Biochemist: The target is a RelE/ParE family toxin from a type II toxin-antitoxin system of Cryosericum: MRVLVKDSVYKDLLGLEKDRKRQGVLLDAAIQGISEQHSGAIKKLKGGLKNYYRLELGNIRVIYYRRGDEAIIVRIGNRKDVYR

The starting binder is an antibody Fv: VH: QVQLTESGPGLVAPSQSLSITCTVSGFSLTNYAVHWVRQPPGKGLEWLVVIYIRGRTYYNSALKSRLSISKDNSKSQVFLKMNSLQTDDTAMYYCARGYAMDYWGQGTTLTVSS VL: DIELTQSPATLSVTPGDSVSLSCRASQSIGGFLHWYQQKSHESPRLLIKYDTSLESGIPSRFSGSGSGTDFTLSINSVETEDFGMYFCQQSSNFPFTFGGGTKLEIK

Modelled complex:
């Protein structure tokens, strides 16, 4: 599965982690978690958000959109902030 | 069926190099990360390195100057090289699949001795 | 590096006992904590990922809990097949690190 990242995610990472190396590590973890599809809690989002999914990585939530063989990460944040 | 199998030289003299291969089946290296982890006899586990699906690598900083990892997606193989071996590099060497290391190989023993 | 301290080092129990194994991190790791079992002469086996998520095929008597720096693996009603070593591992920051392990042994 090809994983793409929207520009908004880089801003999310700044708010989540101040160290640039840590930001990269976290983004790579999100990409791996989506590509592997079987690890952690992946949940389909409700409320008219068709083809949107949530990956849980400890206290971090990753929101992505599924389009054929592609997944597009649209948000990343801690569980209380990712929906804002 | 997910499998990982390590193969290596077994016995190596000090100052030489280690080359070991992890051959995988039941999954694609384009979809899963692979780690190398070692365990000295009777001791705990030490994480060495990971290679991610897009080729990004992260090394244990204590060993980074001596380690390299690479892979061949088409051959389903991951390669570990370690230079300048010493006797305290004697350990069981494992490869493990996935960010959370959900499947492990059986391991291959490396003994570093004169 | 993030140090993981496991306690106790050895835990002697009778089959049927319920037990808890502790793992404490030297800094907050945000639930990026995984638990492995290793039996004698075997490879490690993933039990719990991301603090609380039970891996497929692992019996429900295993559970994980905790937060921040303080994590617990619980085994409800230990079975004879459960004896062996247990390791925690963090993936919050590189290098990834393992705890020193807890040996679960028959009393």
């Amino acid at each position: 599965m090809r994983v793409l990242v929207k520009d908004s995610v880089y801003k999310d990472l700044l708010g989540l982690e101040k160290d640039r190396k840590r930001q990269g590590v976290l983004l790579d973890a999100a990409i791996q978690g989506i590509s592997e599809q079987h690890s952690g809690a992946i949940k389909k989002l409700k409320g008219g958000l068709k083809n949107y999914y949530r990956l849980e990585l400890g206290n971090i939530r990753v929101i992505y959109y599924r389009r054929g063989d592609e997944a597009i990460i649209v948000r990343i944040g801690n569980r209380k902030d990712v929906y804002r | 069926q997910v499998q990982l199998t390590e193969s290596g030289p077994g016995l190596v003299a000090p100052s030489q190099s280690l080359s070991i291969t992890c051959t995988v089946s039941g999954f694609s290296l384009t979809n899963y990360a692979v780690h190398w982890v070692r365990q000295p006899p009777g001791k705990g586990l030490e994480w060495l390195v990971v290679i991610y699906i897009r080729g990004r690598t992260y090394y244990n900083s204590a060993l980074k100057s001596r380690l390299s990892i690479s892979k061949d997606n088409s051959k389903s193989q991951v390669f570990l090289k370690m230079n300048s071996l010493q006797t305290d590099d004697t350990a069981m060497y494992y490869c493990a699949r996935g960010y959370a290391m959900d499947y492990w190989g059986q391991g291959t023993t490396l003994t570093v001795s004169s | 590096d993030i140090e993981l301290t496991q306690s106790p080092a050895t835990l002697s129990v009778t089959p049927g006992d319920s037990v808890s194994l502790s793992c404490r991190a030297s800094q907050s790791i945000g639930g990026f904590l995984h638990w492995y079992q290793q039996k004698s002469h075997e490879s490690p086996r993933l039990l719990i990922k991301y603090d609380t998520s039970l891996e497929s095929g692992i019996p429900s008597r295993f559970s994980g809990s905790g937060s921040g720096t303080d994590f617990t693996l619980s085994i409800n009603s230990v079975e004879t097949e459960d004896f062996g070593m247990y390791f925690c591992q963090q993936s919050s920051n590189f290098p990834f690190t393992f705890g020193g392990g807890t040996k679960l042994e028959i009393k």

Where does it sit?

Structural biologist: All structures and binding outcomes here are computed, and none is measured. Numbering is sequential along each chain; H: and L: mark the antibody's heavy and light chains, and bare residues are the target's. The heavy chain follows a helix through D28, Q32, S35 and E36. The light chain meets R22 and V25, plus the patch from L57 to I60.

Biochemist: The opening round pairs H:Y52F with L:F32Y. What happens?

Structural biologist: It ranks worse in the prediction than the start, which remains the baseline. H:F52 still lies against D28 and Q32, but L:Y32 only grazes L57 and I60, where phenylalanine packs. A hydroxyl may suit that greasy patch poorly.

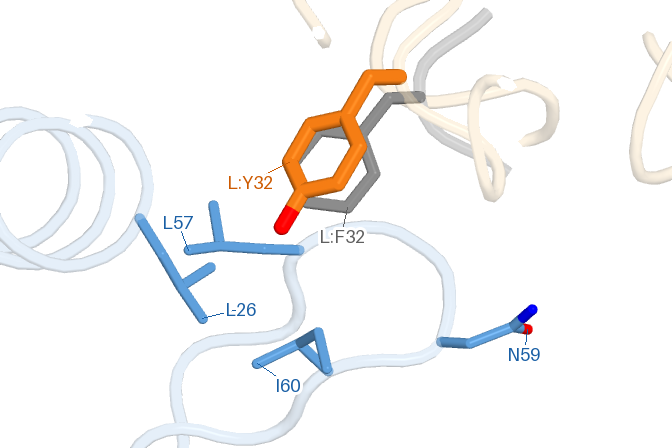
L:F32Y beside L26, L57, N59 and I60, with the old side chain gray, the new one orange and target residues blue. These views use one predicted model apiece and draw its polar contacts as dashes; only those that persist from model to model count as bonds in the text.

Biochemist: What about H:Y32R with L:Y50L?

Structural biologist: The pair comes out far behind in the prediction, with no reliable placement on the target. The baseline's tyrosines rest on E36 and L57 respectively, so either ring could be missed.

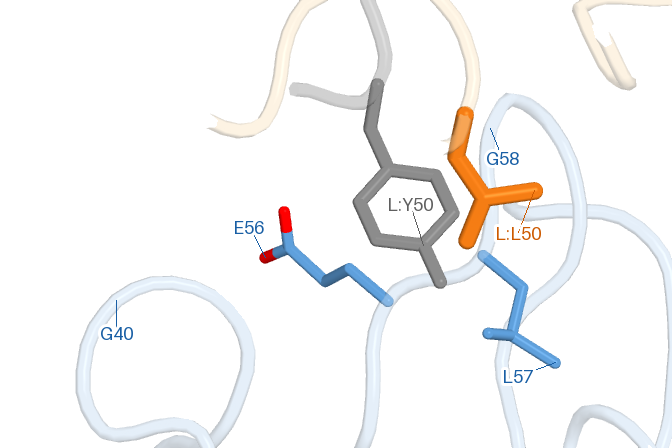
L:Y50L with G40, E56, L57 and G58.

Biochemist: And H:Y32F with H:Y52L?

Structural biologist: Predicted affinity is higher, and this becomes the baseline. In CDR-H1, H:F32 gives up a hydrogen bond to the E36 backbone but packs against both E36 and H38. In CDR-H2, H:L52 covers D28 and Q32 as tyrosine does. Nonpolar contact may be enough at both positions, though their contributions can't be separated.

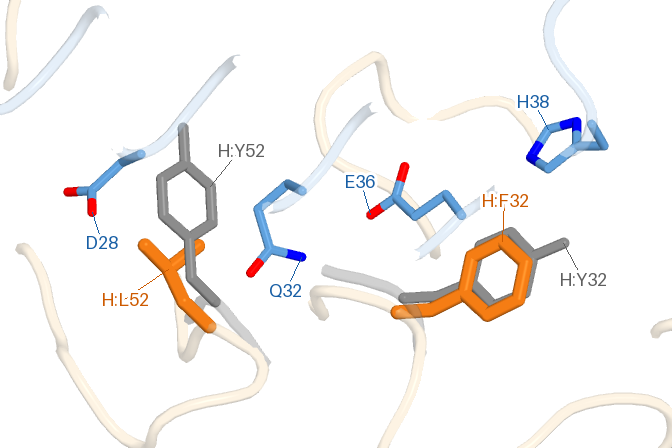
H:Y32F and H:Y52L with D28, Q32, E36 and H38.

Biochemist: How do H:F32I, H:Y58W and H:G98K fare together?

Structural biologist: They are predicted to impair binding severely, and the model cannot settle on a pose. They remove the ring against H38 and the tyrosine bonded to D28, while putting a long side chain on a CDR-H3 glycine close to E36.

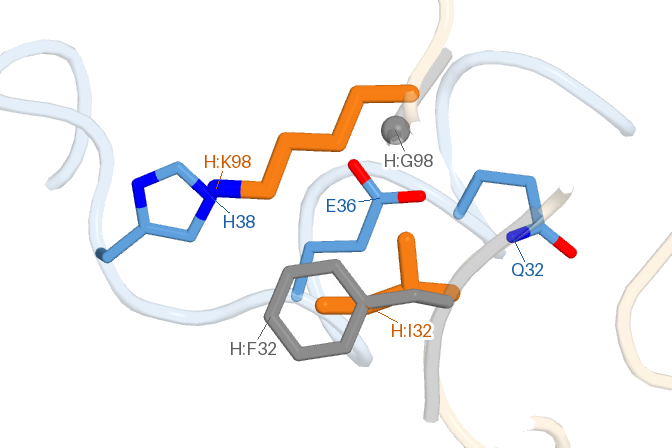
H:F32I and H:G98K laid onto the earlier pose, with Q32, E36 and H38.

Biochemist: Next, H:T30L with L:N93D?

Structural biologist: That ranks far worse in the prediction. H:T30 only skims S35, and leucine finds no lasting partner. L:N93 rests on R22, whereas aspartate ends up near D19, where like charges probably repel. The antibody shifts, losing the backbone hydrogen bonds from H:N31 to S35 and H:A33 to E36.

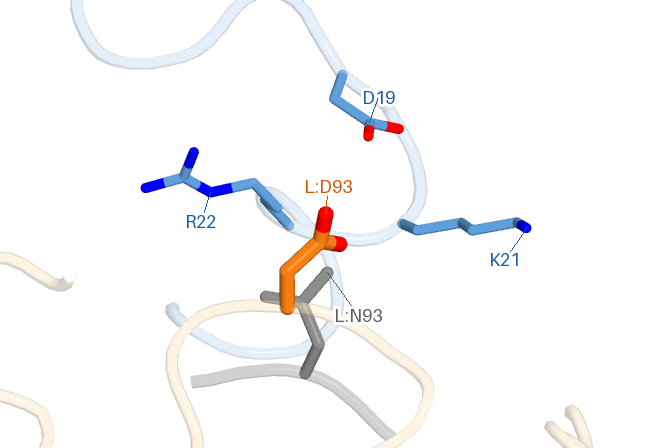
L:N93D with D19, K21 and R22.

Biochemist: What do L:L33I and L:F94A do?

Structural biologist: They are predicted to be strongly deleterious. L:33 has no stable target contact either way, but alanine in CDR-L3 loses the packing of L:F94 on V25. The pose moves and those same backbone bonds go, suggesting that the ring helps hold the antibody in register.

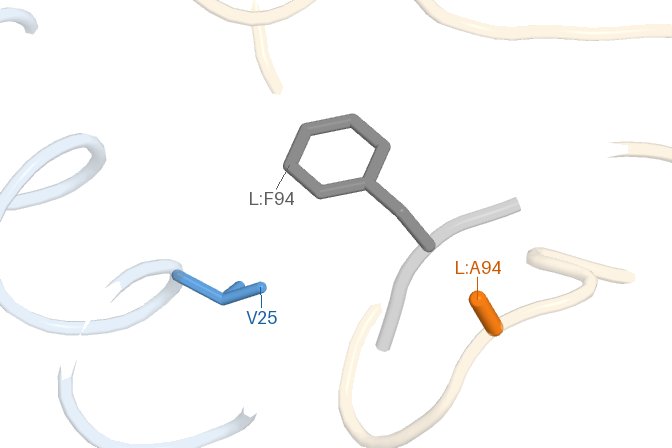
L:F94A with V25.

Biochemist: And H:R97L with L:S28M?

Structural biologist: The pair is predicted to be about neutral, so the baseline stays. Leucine loses arginine's hydrogen bond to H38, and L:28 just brushes R22 before and after. H:D102 comes near the like-charged E36, while L:Y50 and L:D51 gain contact with G58. Gains and losses may cancel.

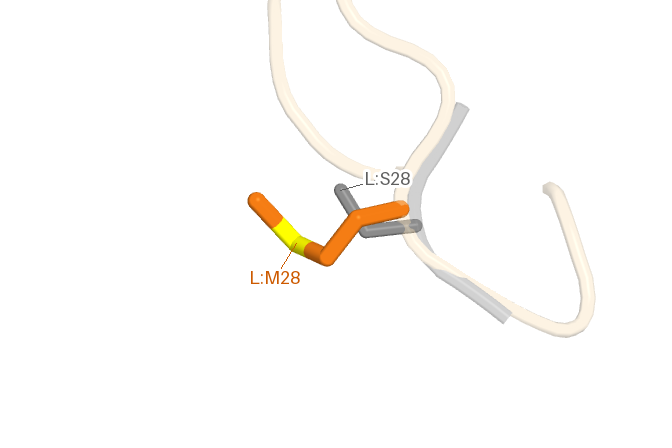
L:S28M, with no target residue near enough to draw.

Biochemist: What of H:F32L with H:R56H?

Structural biologist: Predicted affinity is much lower. H:L32 keeps E36 but no longer reaches H38, and H:H56 offers D28 a hydrogen bond in place of arginine's salt bridge. Both replacements retain only part of an interaction, and either could be costly.

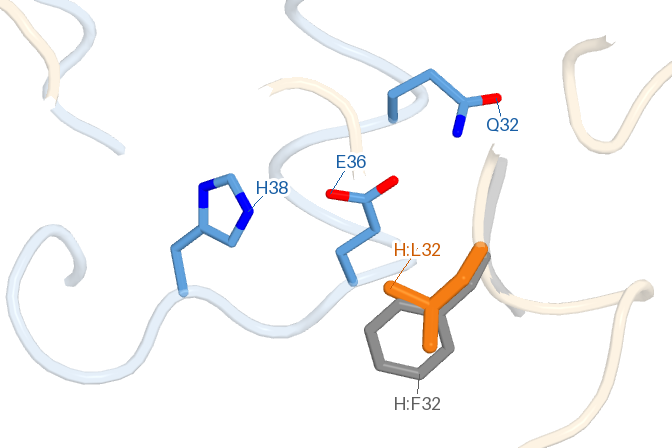
H:F32L with Q32, E36 and H38.

Biochemist: Suppose we take H:F32S, L:Y50A and L:F94M.

Structural biologist: That comes out far behind in the prediction. Serine loses E36 and H38, alanine loses L57, and methionine lies against K21 instead of V25. The antibody slides off its backbone bonds to S35 and E36, perhaps because these widely spaced rings brace it.

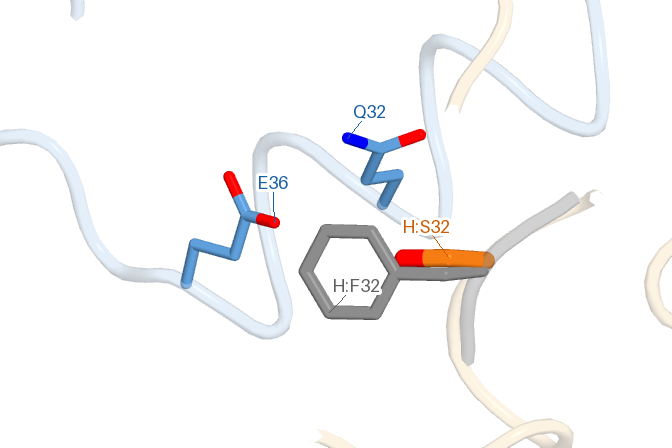
H:F32S with Q32 and E36, the old binder laid onto the new pose.

Biochemist: How about H:I53R, H:R56E and H:G98T?

Structural biologist: They are predicted to impair binding greatly, leaving no trustworthy pose. In the baseline, H:I53 packs on Q32 and bonds to it through the backbone, and H:R56 pairs with D28. Glutamate would bring acid against acid, and threonine may crowd the space near E36.

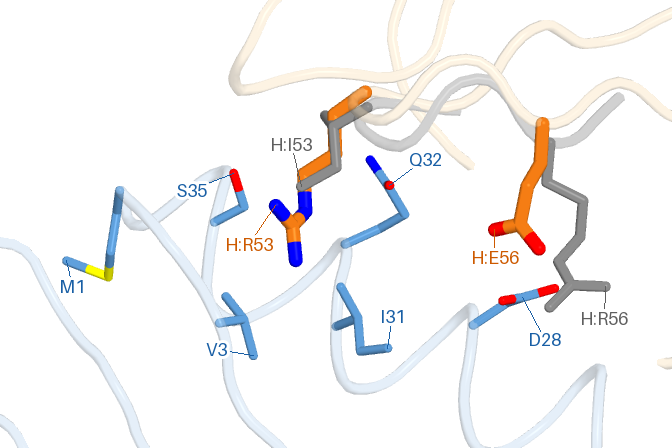
H:I53R and H:R56E laid onto the earlier pose, with M1, V3, D28, I31, Q32 and S35.

Biochemist: What comes of L:G31S with L:F32M, both in CDR-L1?

Structural biologist: They are predicted to be beneficial and join the baseline. Where glycine hardly meets G58, serine hydrogen-bonds to the N59 backbone. Methionine touches L26, L57 and I60 more lightly than phenylalanine, yet new hydrogen bonds link H:Y99 to the V25 backbone and the L:S28 backbone to R22. The flexible side chain may let the loop settle differently.

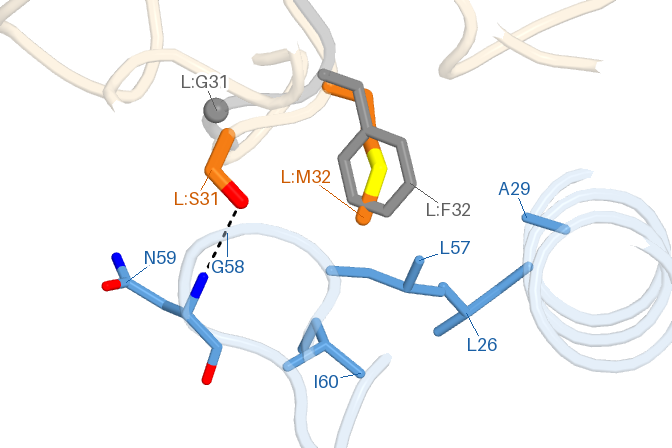
L:G31S and L:F32M with L26, A29, L57, G58, N59 and I60.

Biochemist: Now H:N31S, L:S31N and L:N93G?

Structural biologist: This round ranks far worse in the prediction. H:S31 preserves the backbone bond to S35, but L:N31 loses the bond to N59, and L:G93 gives up both packing and hydrogen bonding with R22. The pose shifts and L:Y50 leaves L57, so the light-chain replacements look the likelier cause.

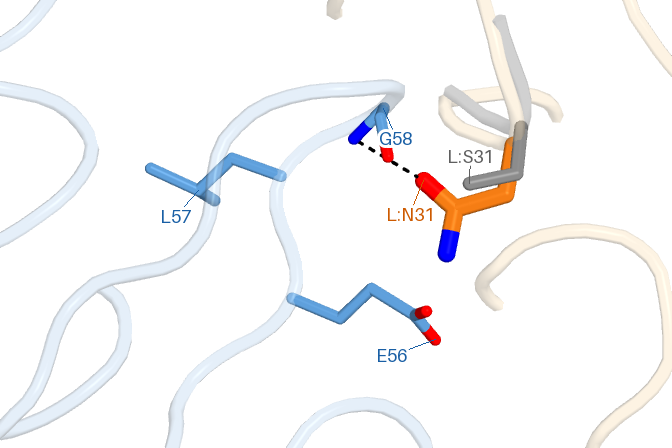
L:S31N with E56, L57 and G58, the old binder laid onto the new pose.

Biochemist: What happens with H:L52R and H:Y58E?

Structural biologist: Predicted affinity is far lower. H:R52 forms a salt bridge with D28 but leaves Q32, and H:E58 swaps the hydrogen bond to D28 for a salt bridge with K21. Backbone bonds to Q32, S35 and E36 disappear. The charge pairs apparently cannot make up for that lost fit.

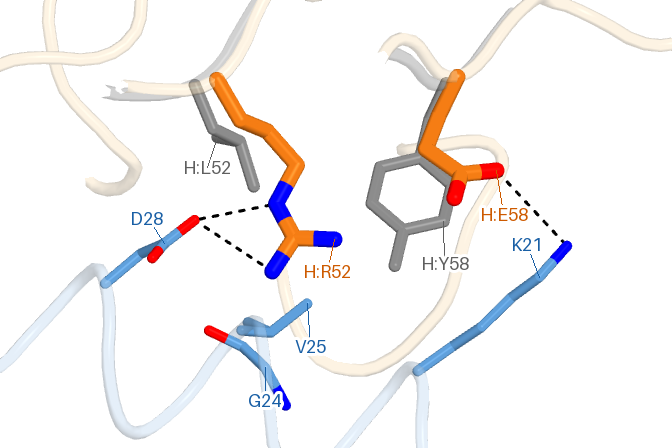
H:L52R and H:Y58E with K21, G24, V25 and D28, the old binder laid onto the new pose.

Biochemist: And H:N31S with H:Y99W and H:A100V?

Structural biologist: This comes out ahead in the prediction and becomes the baseline. Tryptophan trades tyrosine's hydrogen bond to V25 for packing there, while keeping D28, A29, Q32 and the backbone bond to E36. Its broad ring plausibly covers the helix better. H:S31 still bonds to S35, and H:100 has no regular target contact before or after, though either replacement could contribute. R22 also exchanges a hydrogen bond with L:N93 for one with L:Q27.

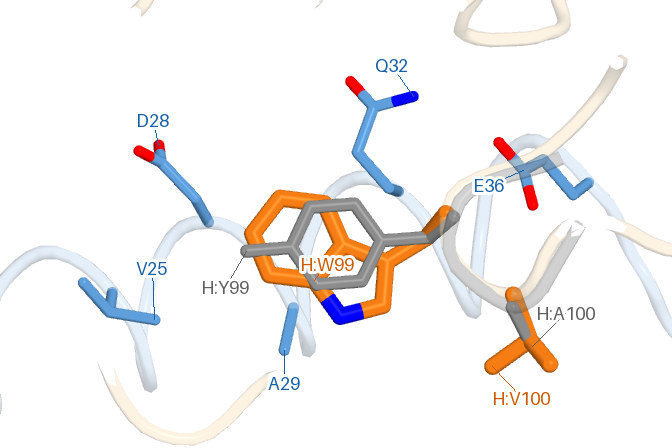
H:Y99W and H:A100V with V25, D28, A29, Q32 and E36.

Biochemist: What about H:S31A, H:A33P and L:Y50L?

Structural biologist: They are predicted to be highly deleterious, and no dependable pose emerges. Proline lacks an amide hydrogen, so it could break the backbone bond from H:33 to E36. Leucine removes the ring lying on L57 and G58. Alanine could in principle keep the backbone bond to S35.

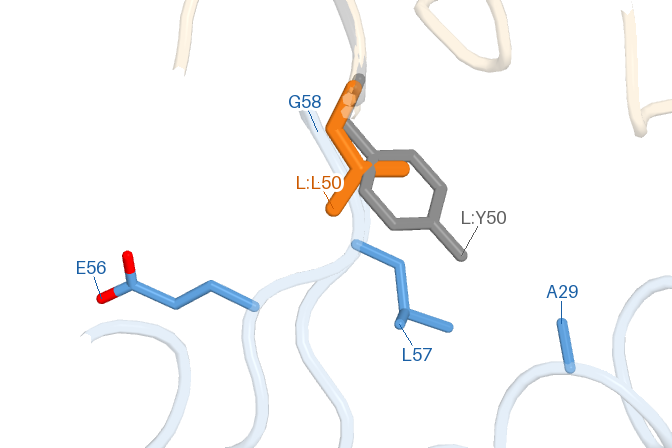
L:Y50L laid onto the earlier pose, with A29, E56, L57 and G58.

Biochemist: How does H:L52Y with H:G98Y do?

Structural biologist: It ranks far worse in the prediction, with the placement uncertain. Tyrosine at H:52 fits against D28 and Q32 in the starting design, so I suspect H:98 more. Every replacement of that glycine accompanies a lost pose, hinting at little room beside E36.

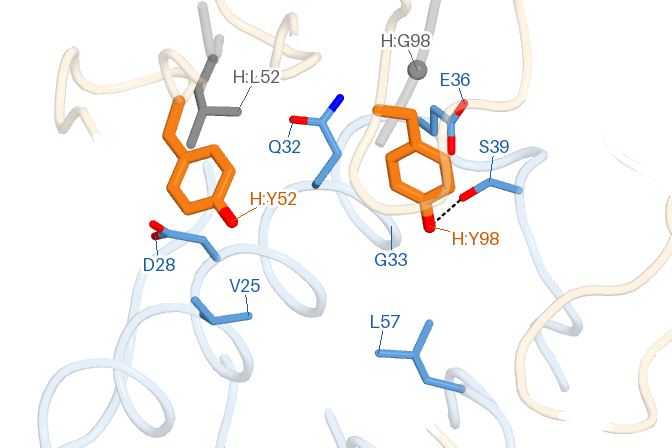
H:G98Y and H:L52Y with V25, D28, Q32, G33, E36, S39 and L57.

Biochemist: And H:L52F with L:S31N?

Structural biologist: Predicted affinity is much lower. Phenylalanine still contacts D28 and Q32, but neighboring H:I53 loses its backbone bond to Q32. Asparagine hydrogen-bonds to N59, yet gives up serine's backbone partner and its packing on G58, and L:M32 leaves I60. Both larger side chains may displace their loops.

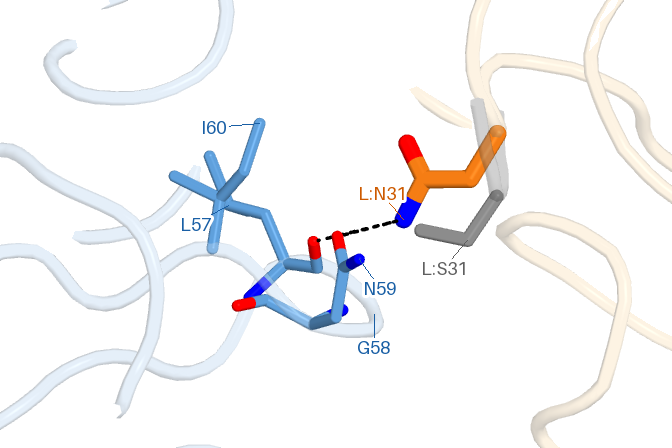
L:S31N with L57, G58, N59 and I60.

Biochemist: Which design is best overall?

Structural biologist: The one carrying H:N31S, H:Y32F, H:Y52L, H:Y99W, H:A100V, L:G31S and L:F32M. It ranks far better in the prediction than the start, with a confidently modelled interface: VH: QVQLTESGPGLVAPSQSLSITCTVSGFSLTSFAVHWVRQPPGKGLEWLVVILIRGRTYYNSALKSRLSISKDNSKSQVFLKMNSLQTDDTAMYYCARGWVMDYWGQGTTLTVSS VL: DIELTQSPATLSVTPGDSVSLSCRASQSIGSMLHWYQQKSHESPRLLIKYDTSLESGIPSRFSGSGSGTDFTLSINSVETEDFGMYFCQQSSNFPFTFGGGTKLEIK

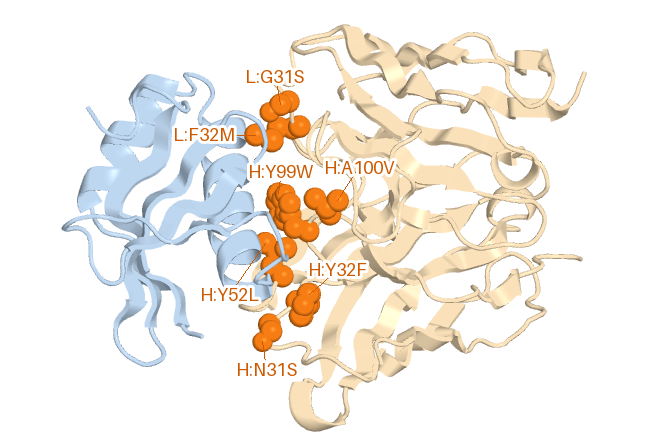
The final complex, with the target pale blue, the binder pale orange and side chains that differ from the start as orange spheres.

Biochemist: So what does this target want from a binder?

Structural biologist: The predictions favor nonpolar cover along its helix: phenylalanine at H:32 against E36, leucine at H:52 over D28 and Q32, tryptophan at H:99 from V25 to Q32, and phenylalanine at L:94 on V25. Backbone hydrogen bonds from H:31, H:33, H:53 and H:99 appear to set the register, and H:Y58 gives D28 a polar partner.

On the light-chain side, they favor tyrosine at L:50 over L57 and G58, a small serine at L:31 for the N59 backbone, methionine at L:32 against I60, and neutral polar residues such as L:Q27, L:S92 and L:N93 around R22.

Since the replacements come in groups, individual preferences are inferences. The predictions argue against any side chain at H:98, proline at H:33, acids at H:56 or L:93, stripping the rings from H:32, L:50 or L:94, and adding salt bridges at the expense of the backbone bonds along the helix.